# Editing an antibody against a bacterial DUF6985 protein

The surface this antibody Fv covers on a bacterial DUF6985 domain-containing protein mixes oily and charged chemistry. Loops display aromatic rings beside an acidic stretch of helix, and nearby strands carry leucines and lysines.

Target: MLHDIFGEITFDIGWKRETDISLFGKNYTVKLKIQAYFEEDGITQEQEKSYLAYREDEAGKLHAAEALLRSYSDAPTTRFCPKTLLFGRDGSCALLFDDVEEPEEGIAVCLLPEEKVVSQDEYL

Starting antibody: VH: QVQLVESGGGVVQPGRSLRLSCAASGFTFSTYVMHWVRQAPGKGLEWVALIRDDGIEKYYSDSVKGRFTISRDNSKNTLYLQLKSLRPDDTAVYYCVGFKQPFLTGLRIHWGQGTLVTVSS VL: DIQMTQSPSSLSASIGDRVTITCRASRHINNQLNWYQHKPGRAPKLLIYEKSKLQAGVPSRFSGSGSGTDFTFTISSLQPEDFATYYCQQTLTYSTAFGGGTKVDIK

In silico complex, binder last:
């Protein structure tokens, strides 16, 4: 599917493509995911708006994520690996990480509407 | 511990009605998409109905459309299936199924053990 | 509605055998395919999701592959606990159709 805002995306447990982010001076390729249960759910206006807001201040959002990770762990770059930039149906935005100390759970770094760290089970 | 427990199955005559319930515990029911899946004796799995987490959007297989109604009460952590105008080919074990998208450790999916509905004269 | 054609409907195999089961979708379903194991008197168990991803706690002898309409499920070395019926399921649309099932019996 070619989307006017998100580009070329496919449905694989939500809509997805790859995107690149920079955290702690290192580049990562992560999944950009637009939350949906079924293909027929489509993409909401809230998801479109939150993505555009993220893109407008991507460096600021990623810098906030770094600060949150530093407050959460003394060694964030060895503990956390970014995997997914997620846009929720309501326009929420979070960056999902694997956590080597809690591999079954991982964490979510929320960026919109507010900045915080929660477990992925709690977020999702 | 996660549980889905179906109830309300039994033996009924054709044309009668039953109401199935599925009680959920050990997970956040209100964030799951819920399904009913059935298995007739000697047959495979057949999707019956689906209800979204908010309880508004509902979808039915053609074999049950117009006769069955799916509903949920998120305050009681309970899924329902109202079976009307039952036919002998509705005889099956009815499973309650819920799923939620995880991104790390696999699909979060829960199945009940099923409740048997027998429709016979 | 998306039709799922699963084959074979049954097979006989010995412990240690490689088992291969196929599903074909009536349209391209991307990677939206699950594989389940079902034993009599028990709930179905998810083994593979998103075509090829192994569910947590599932042994690595189970695998899945495919090309959007044609999907393959493989047990690399059949174990005694693997005698069961296996189902594919498309998860792309609300009407999440199952394949007809494959009964794996002891030879």
């Amino acid at each position: 599917m070619l989307h006017d805002i998100f580009g070329e995306i496919t449905f694989d447990i939500g809509w997805k493509r790859e995107t690149d982010i920079s955290l702690f001076g290192k580049n990562y390729t992560v999944k950009l995911k637009i939350q949906a249960y079924f293909e027929e759910d489509g993409i909401t206006q809230e998801q479109e708006k939150s993505y555009l807001a993220y893109r407008e201040d991507e460096a600021g959002k990623l810098h906030a994520a770094e600060a949150l990770l530093r407050s959460y762990s003394d060694a964030p770059t060895t503990r956390f690996c970014p995997k997914t930039l997620l846009f929720g149906r309501d326009g929420s935005c979070a960056l999902l990480f694997d956590d080597v100390e809690e591999p079954e759970e991982g964490i979510a770094v929320c960026l919109l509407p507010e900045e915080k760290v929660v477990s992925q089970d709690e977020y999702l | 511990q996660v549980q889905l427990v179906e109830s309300g199955g039994g033996v009924v005559q054709p044309g009668r009605s039953l109401r199935l319930s599925c009680a959920a515990s050990g997970f956040t029911f209100s964030t799951y998409v819920m399904h009913w899946v059935r298995q007739a004796p000697g047959k495979g799995l057949e999707w019956v109905a689906l209800i979204r987490d908010d309880g508004i959007e509902k979808y039915y297989s053609d074999s049950v459309k117009g006769r069955f109604t799916i509903s949920r009460d998120n305050s009681k952590n309970t899924l329902y299936l109202q079976l009307k105008s039952l036919r002998p080919d509705d005889t099956a074990v009815y499973y309650c199924v819920g799923f939620k998208q995880p991104f790390l450790t696999g699909l979060r999916i829960h199945w009940g053990q099923g409740t048997l509905v027998t429709v016979s004269s | 509605d998306i039709q799922m054609t699963q084959s074979p409907s049954s097979l006989s195999a010995s412990i240690g055998d490689r088992v291969t089961i196929t599903c074909r979708a009536s349209r391209h379903i991307n990677n939206q395919l699950n594989w389940y194991q079902h034993k009599p008197g028990r709930a179905p168990k998810l083994l593979i999701y998103e075509k090829s991803k192994l569910q947590a706690g599932v042994p690595s002898r189970f695998s899945g592959s495919g090309s959007g309409t044609d999907f393959t499920f493989t047990i690399s070395s059949l174990q005694p606990e693997d005698f069961a019926t296996y189902y594919c399921q498309q998860t792309l649309t609300y009407s999440t159709a199952f394949g007809g099932g494959t009964k794996v019996d002891i030879k």

Every structure and outcome here is computed, and none is measured in an experiment. Each mutant builds on the incumbent, the best design so far. Antibody residues are labelled heavy or light and numbered sequentially along each chain.

## Heavy p.Phe99Met + heavy p.Lys100Leu + light p.Asn31Tyr + light p.Tyr94Lys

These edits weaken the modelled interaction and are dropped. Heavy Met99 loses the phenylalanine's packing against target Tyr37 and Phe38. Hydrogen bonds also vanish from heavy position 100 to the target Leu124 backbone and from light position 31 to target Asp12. Light Lys94 preserves the tyrosine's contacts, so the cost may lie with the other edits.

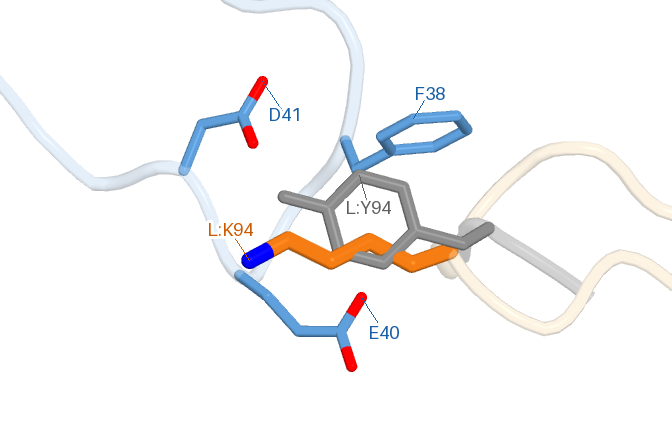
Light p.Tyr94Lys beside target Phe38, Glu40 and Asp41, with the old side chain gray, the new one orange and the target blue. These views use one predicted model apiece and draw its polar contacts as dashes; the discussion ignores those that don't recur across predictions.

## Heavy p.Arg108Lys + light p.Leu92Tyr

The modelled interaction gets weaker, and the starting design stays. Heavy Arg108 forms a salt bridge with target Asp121, which the shorter lysine fails to keep despite its matching charge. That is a plausible cause, since light Tyr92 retains the leucine's contacts with target Phe11 and Glu39.

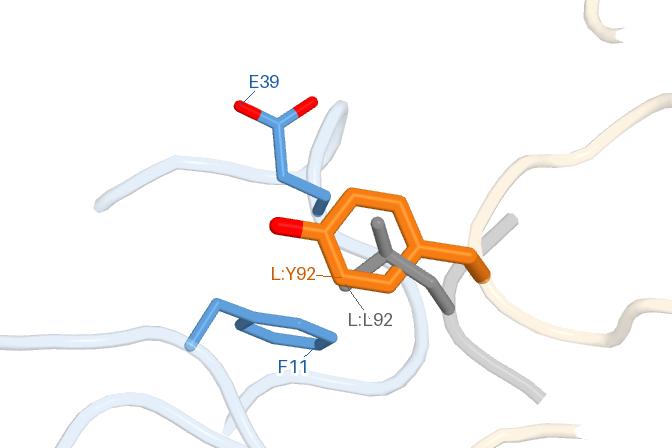
Light p.Leu92Tyr beside target Phe11 and Glu39.

## Heavy p.Leu50Ile + heavy p.Thr105Leu + light p.Asn31Gly + light p.Tyr94Trp

This mutant is set aside with a weaker modelled interaction. Light Gly31 has no side chain to bond with target Asp12. Heavy Ile50 and Leu105 only graze target Phe38 and Glu104, respectively, where their predecessors sit snugly. The larger ring of light Trp94 finds no new partner.

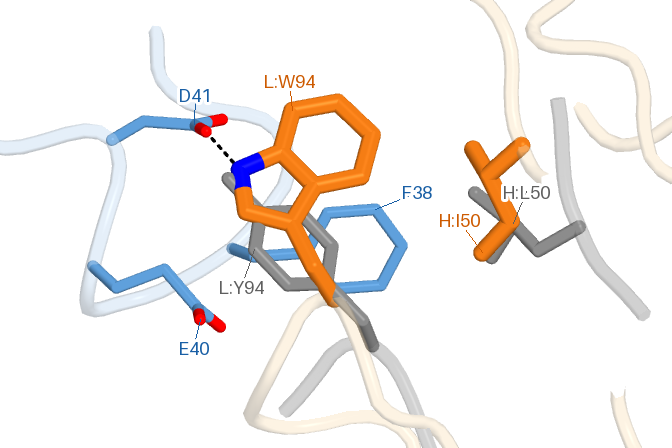
Light p.Tyr94Trp + heavy p.Leu50Ile near target Phe38, Glu40 and Asp41.

## Light p.Gln32Asn

This single edit strengthens the modelled interaction and enters the incumbent. Glutamine lies against target Phe11, Asp12 and Ile13 and hydrogen-bonds to the Ile13 backbone. Asparagine, one carbon shorter, gives up some packing but bonds to the backbones of both target Phe11 and Ile13. Its amide seems better placed for this loop.

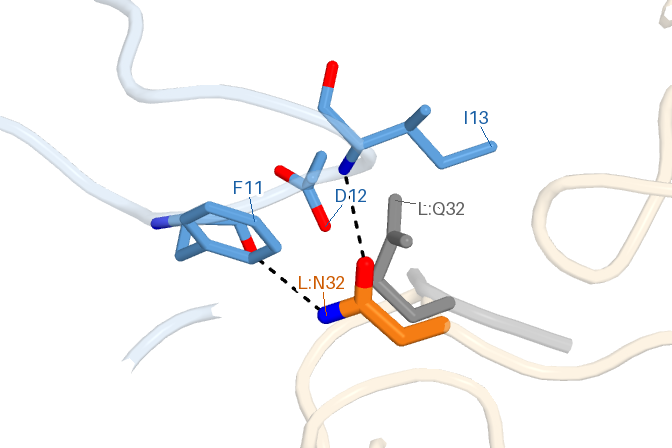
Light p.Gln32Asn beside target Phe11, Asp12 and Ile13.

## Heavy p.Leu50Met + heavy p.Phe99Leu + light p.Leu92Pro

The modelled interaction becomes far weaker, so the incumbent holds. The mutant cannot be placed reliably on the target, leaving no new contacts to interpret. Proline is a suspect: light Leu92 makes a backbone-to-backbone hydrogen bond with target Glu39, and proline's ring could distort that geometry.

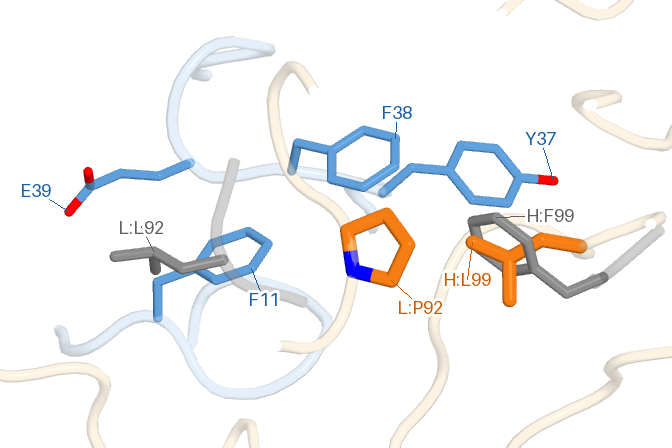
Light p.Leu92Pro + heavy p.Phe99Leu, overlaid on the earlier design's pose, near target Phe11, Tyr37, Phe38 and Glu39.

## Light p.Leu92Ile + light p.Tyr94Arg

Together these give a stronger modelled interaction, and both carry forward. Light Arg94 replaces the tyrosine's hydrogen bond to target Asp41 with a salt bridge, while still resting against target Phe38 and Glu40. Light Ile92 keeps the leucine's contacts. A long, positive side chain plausibly suits this acidic helix, though neither edit is tested alone.

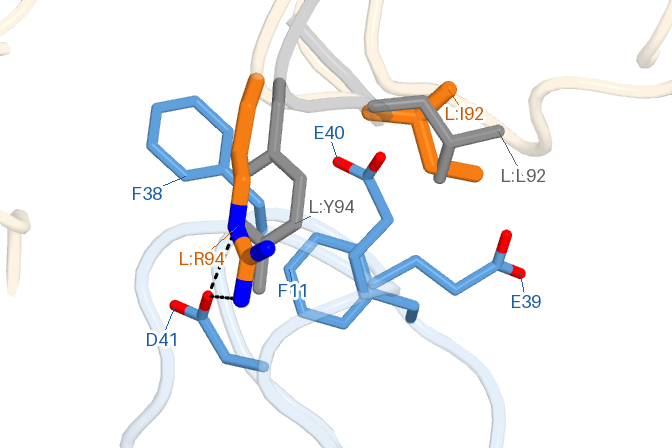
Light p.Leu92Ile + light p.Tyr94Arg beside target Phe11 and Phe38 through Asp41.

## Heavy p.Leu104Gln + light p.Thr93Ser

The modelled interaction is essentially unchanged, and the pair is not adopted. Heavy Gln104 trades the leucine's packing on target Gln120 for glancing contacts there and at target Phe97 and Asp98. Light Ser93 hydrogen-bonds to target Glu40 where threonine packs against it. Gains and losses may cancel.

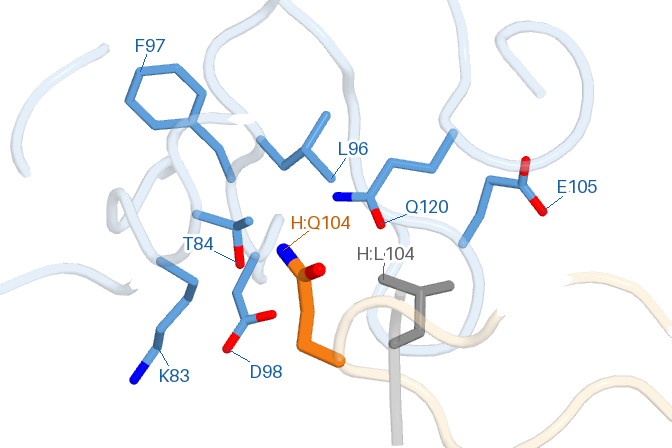
Heavy p.Leu104Gln near target Phe97, Asp98 and Gln120.

## Heavy p.Lys100Leu + heavy p.Phe103Pro + heavy p.Leu104Gln

The modelled interaction gets stronger, making this the incumbent. In the third heavy-chain binding loop, Phe103 lies against target Leu96 and Leu124. Its replacement, proline, meets target Gln120, Tyr123 and Leu124, and its backbone bonds to target Lys33. Heavy Leu100 maintains the contact with target Leu124.

Heavy Gln104 now hydrogen-bonds to target Asp98 and nestles against target Lys83 and Leu96. The same glutamine only skims the surface in the previous mutant, which suggests that the neighbouring edits reposition it.

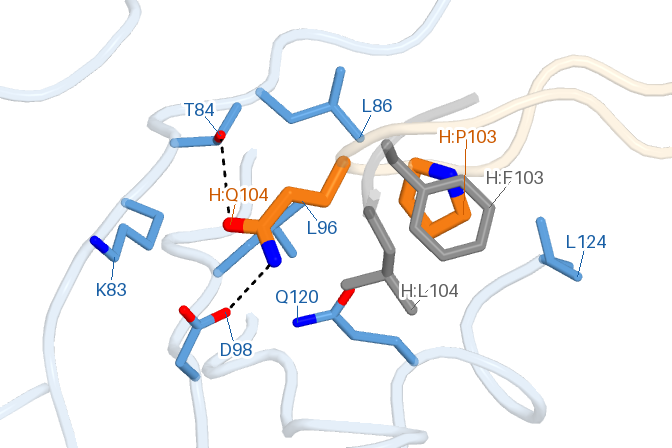
Heavy p.Phe103Pro + heavy p.Leu104Gln among target Lys83, Leu96, Asp98, Gln120 and Leu124.

## Heavy p.Gln104Ala + light p.Asn32Glu + light p.Ile92Gln

A far weaker modelled interaction rules this mutant out. Heavy Ala104 cannot make the glutamine's bond to target Asp98. Light Glu32 loses the bond to the target Phe11 backbone and brings a probably unwelcome negative charge toward target Asp12. Light Gln92 keeps its backbone bond to target Glu39 but loses the packing there.

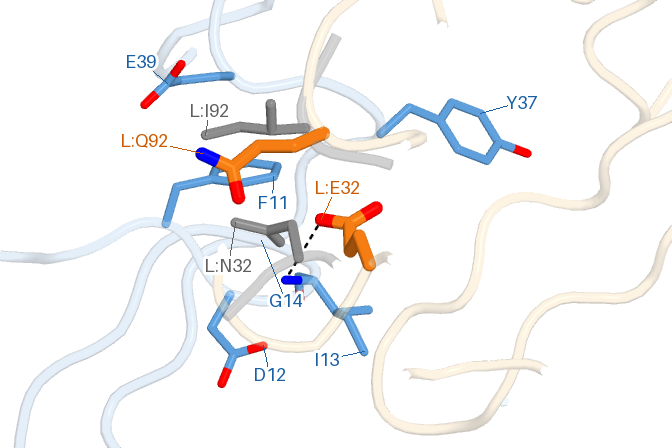
Light p.Asn32Glu + light p.Ile92Gln near target Phe11, Asp12, Ile13 and Glu39.

## Heavy p.Gln101Gly + heavy p.Pro103Gly + heavy p.Gln104Leu + light p.Asn32Ala

The modelled interaction weakens sharply, and nothing is kept. Heavy Gln101 hydrogen-bonds to target Lys33, Ala36 and Tyr37, whereas glycine merely brushes target Ile13. Heavy Gly103 has no stable partner, heavy Leu104 leaves target Asp98 for Glu105 and Gln120, and light Ala32 loses the asparagine's bonds. The glycines may also make the loop too flexible.

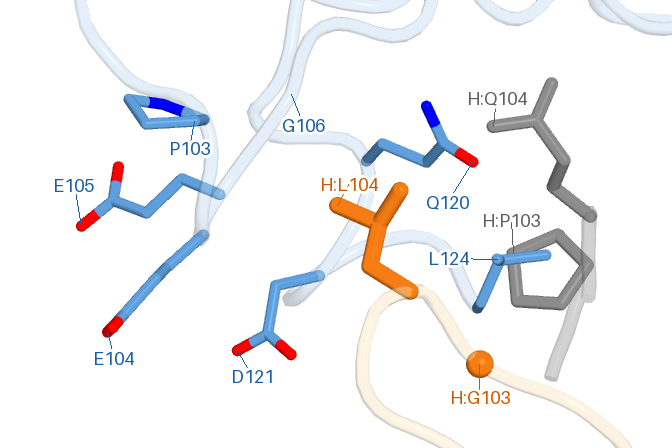
Heavy p.Pro103Gly + heavy p.Gln104Leu, with the old binder overlaid on the new pose, near target Glu105, Gln120 and Leu124.

## Heavy p.Thr31Trp + heavy p.Leu107Phe + light p.Asn30His

These larger side chains leave the modelled interaction much weaker, and the incumbent stands. Heavy Trp31 gains contacts with target Tyr37 and Leu124, and heavy Phe107 still meets target Ile13. However, light His30 swaps a bond to the target Phe11 backbone for packing on target Thr10, and heavy Gln101 and Pro103 lose their bonds to target Lys33. Extra bulk apparently does not repay those losses.

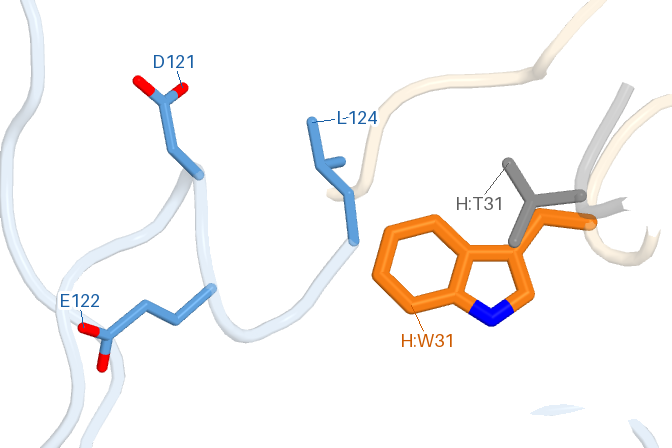
Heavy p.Thr31Trp near target Asp121, Glu122 and Leu124.

## Heavy p.Pro103Ile + light p.Asn32Met + light p.Arg94Phe

This mutant's modelled interaction is far weaker, so it is discarded. All three new side chains pack against the target, but polar links disappear. Heavy Ile103 loses the backbone bond to target Lys33, light Met32 the bonds to target Phe11 and Ile13, and light Phe94 the salt bridges to target Glu40 and Asp41. Oily contact seems a poor substitute here.

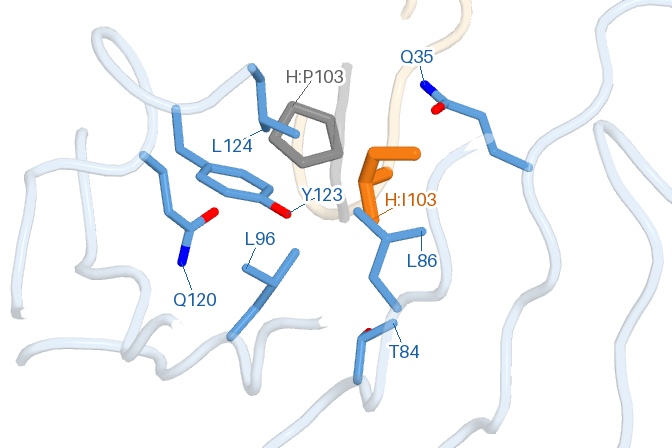
Heavy p.Pro103Ile among target Leu86, Leu96 and Leu124.

## Heavy p.Val33Leu + heavy p.Phe99Leu + heavy p.Pro102Leu + heavy p.Leu107Ile

The modelled interaction grows stronger, and all four edits join the incumbent. Heavy Leu33, longer than valine, reaches target Phe38 as well as Tyr37. Heavy Leu99, Leu102 and Ile107 preserve contacts with target Tyr37, Lys33 and Ile13, respectively. Better coverage of the aromatic pair may outweigh losses elsewhere, including light Arg94's salt bridge to target Glu40. Heavy Leu99, earlier part of a far weaker mutant, is tolerated in this company.

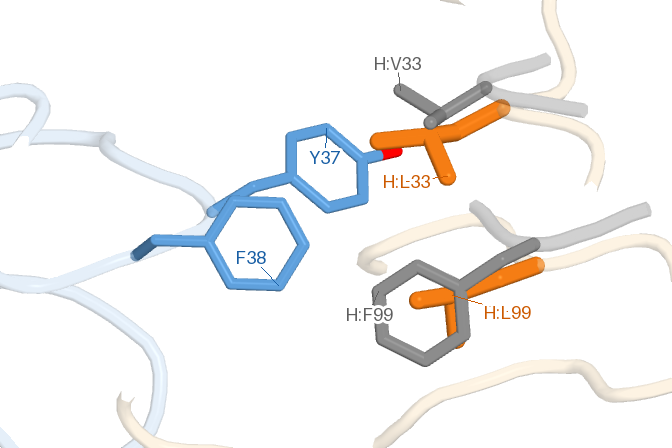
Heavy p.Val33Leu + heavy p.Phe99Leu beside target Tyr37 and Phe38.

## Heavy p.Leu99Tyr + light p.Glu50Pro

The modelled interaction stays about level, so the incumbent remains. Heavy Tyr99 meets target Tyr37 as leucine does. Light Pro50 still touches target Ile13 but removes both a salt bridge with target Lys16 and a likely repulsion from target Asp12, changes that may offset each other.

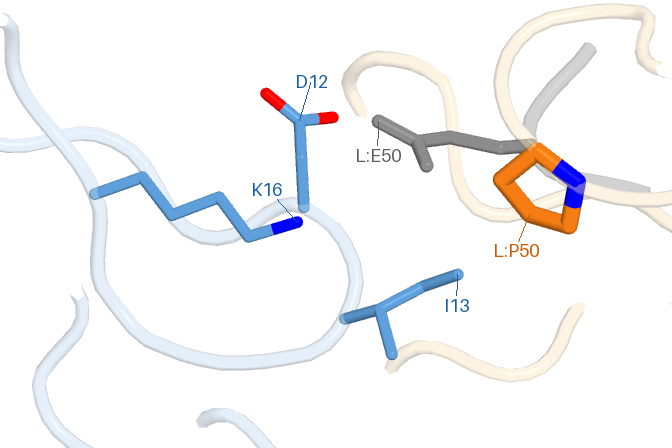
Light p.Glu50Pro near target Asp12, Ile13 and Lys16.

## Heavy p.Leu33Phe + light p.Arg27Ser + light p.Arg94His

These edits make the modelled interaction weaker and are left behind. Light Ser27 loses the salt bridge to target Glu39. Light His94 hydrogen-bonds to target Glu40 but gives up the bridge to target Asp41. Heavy Phe33 still covers target Tyr37 and Phe38, so lost charge pairing is the likelier explanation.

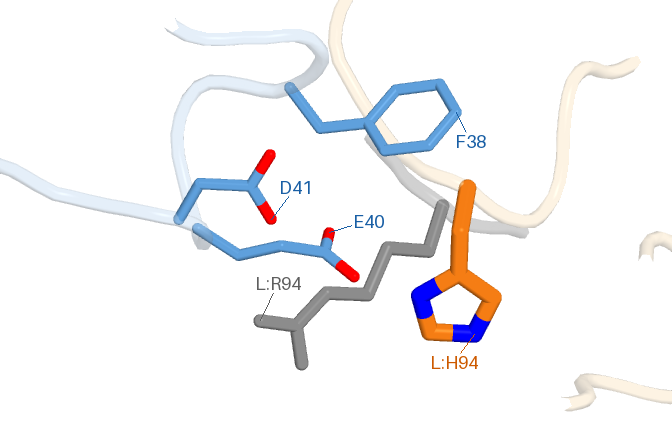
Light p.Arg94His beside target Phe38, Glu40 and Asp41.

## The resulting antibody

The best design combines heavy p.Val33Leu + p.Phe99Leu + p.Lys100Leu + p.Pro102Leu + p.Phe103Pro + p.Leu104Gln + p.Leu107Ile with light p.Gln32Asn + p.Leu92Ile + p.Tyr94Arg. Its modelled interaction is far stronger than the starting antibody's, and its interface is predicted with confidence.

Final antibody: VH: QVQLVESGGGVVQPGRSLRLSCAASGFTFSTYLMHWVRQAPGKGLEWVALIRDDGIEKYYSDSVKGRFTISRDNSKNTLYLQLKSLRPDDTAVYYCVGLLQLPQTGIRIHWGQGTLVTVSS VL: DIQMTQSPSSLSASIGDRVTITCRASRHINNNLNWYQHKPGRAPKLLIYEKSKLQAGVPSRFSGSGSGTDFTFTISSLQPEDFATYYCQQTITRSTAFGGGTKVDIK

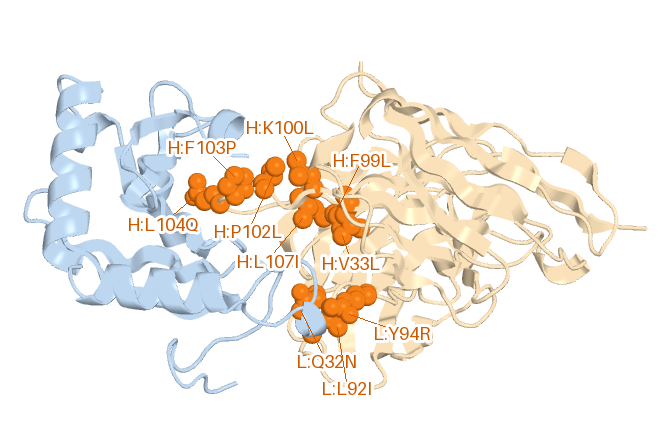
The final complex, with the target pale blue, the binder pale orange and side chains that differ from the start as orange spheres.

## What this target wants

The predictions favor arginines at light 27 and 94, facing target Glu39 and Asp41. Along the target loop from Phe11 to Ile13, they favor short amides at light 30, 31 and 32. Only light Asn32 is tested alone, so the other preferences are inferred from combinations.

Around target Tyr37 and Phe38, the favored design places leucines at heavy 33, 50 and 99, while light Ile92 pairs its backbone with target Glu39. Its third heavy loop offers Gln101 to target Ala36 and Tyr37, Pro103 to target Lys33 and Leu124, Gln104 to target Asp98, and Arg108 to target Asp121.

The predictions argue against replacing those arginines, trading hydrogen-bonding amides for oily or tiny side chains, and putting glycines at heavy 101 and 103. More tentatively, they disfavor an acid at light 32 and proline at light 92.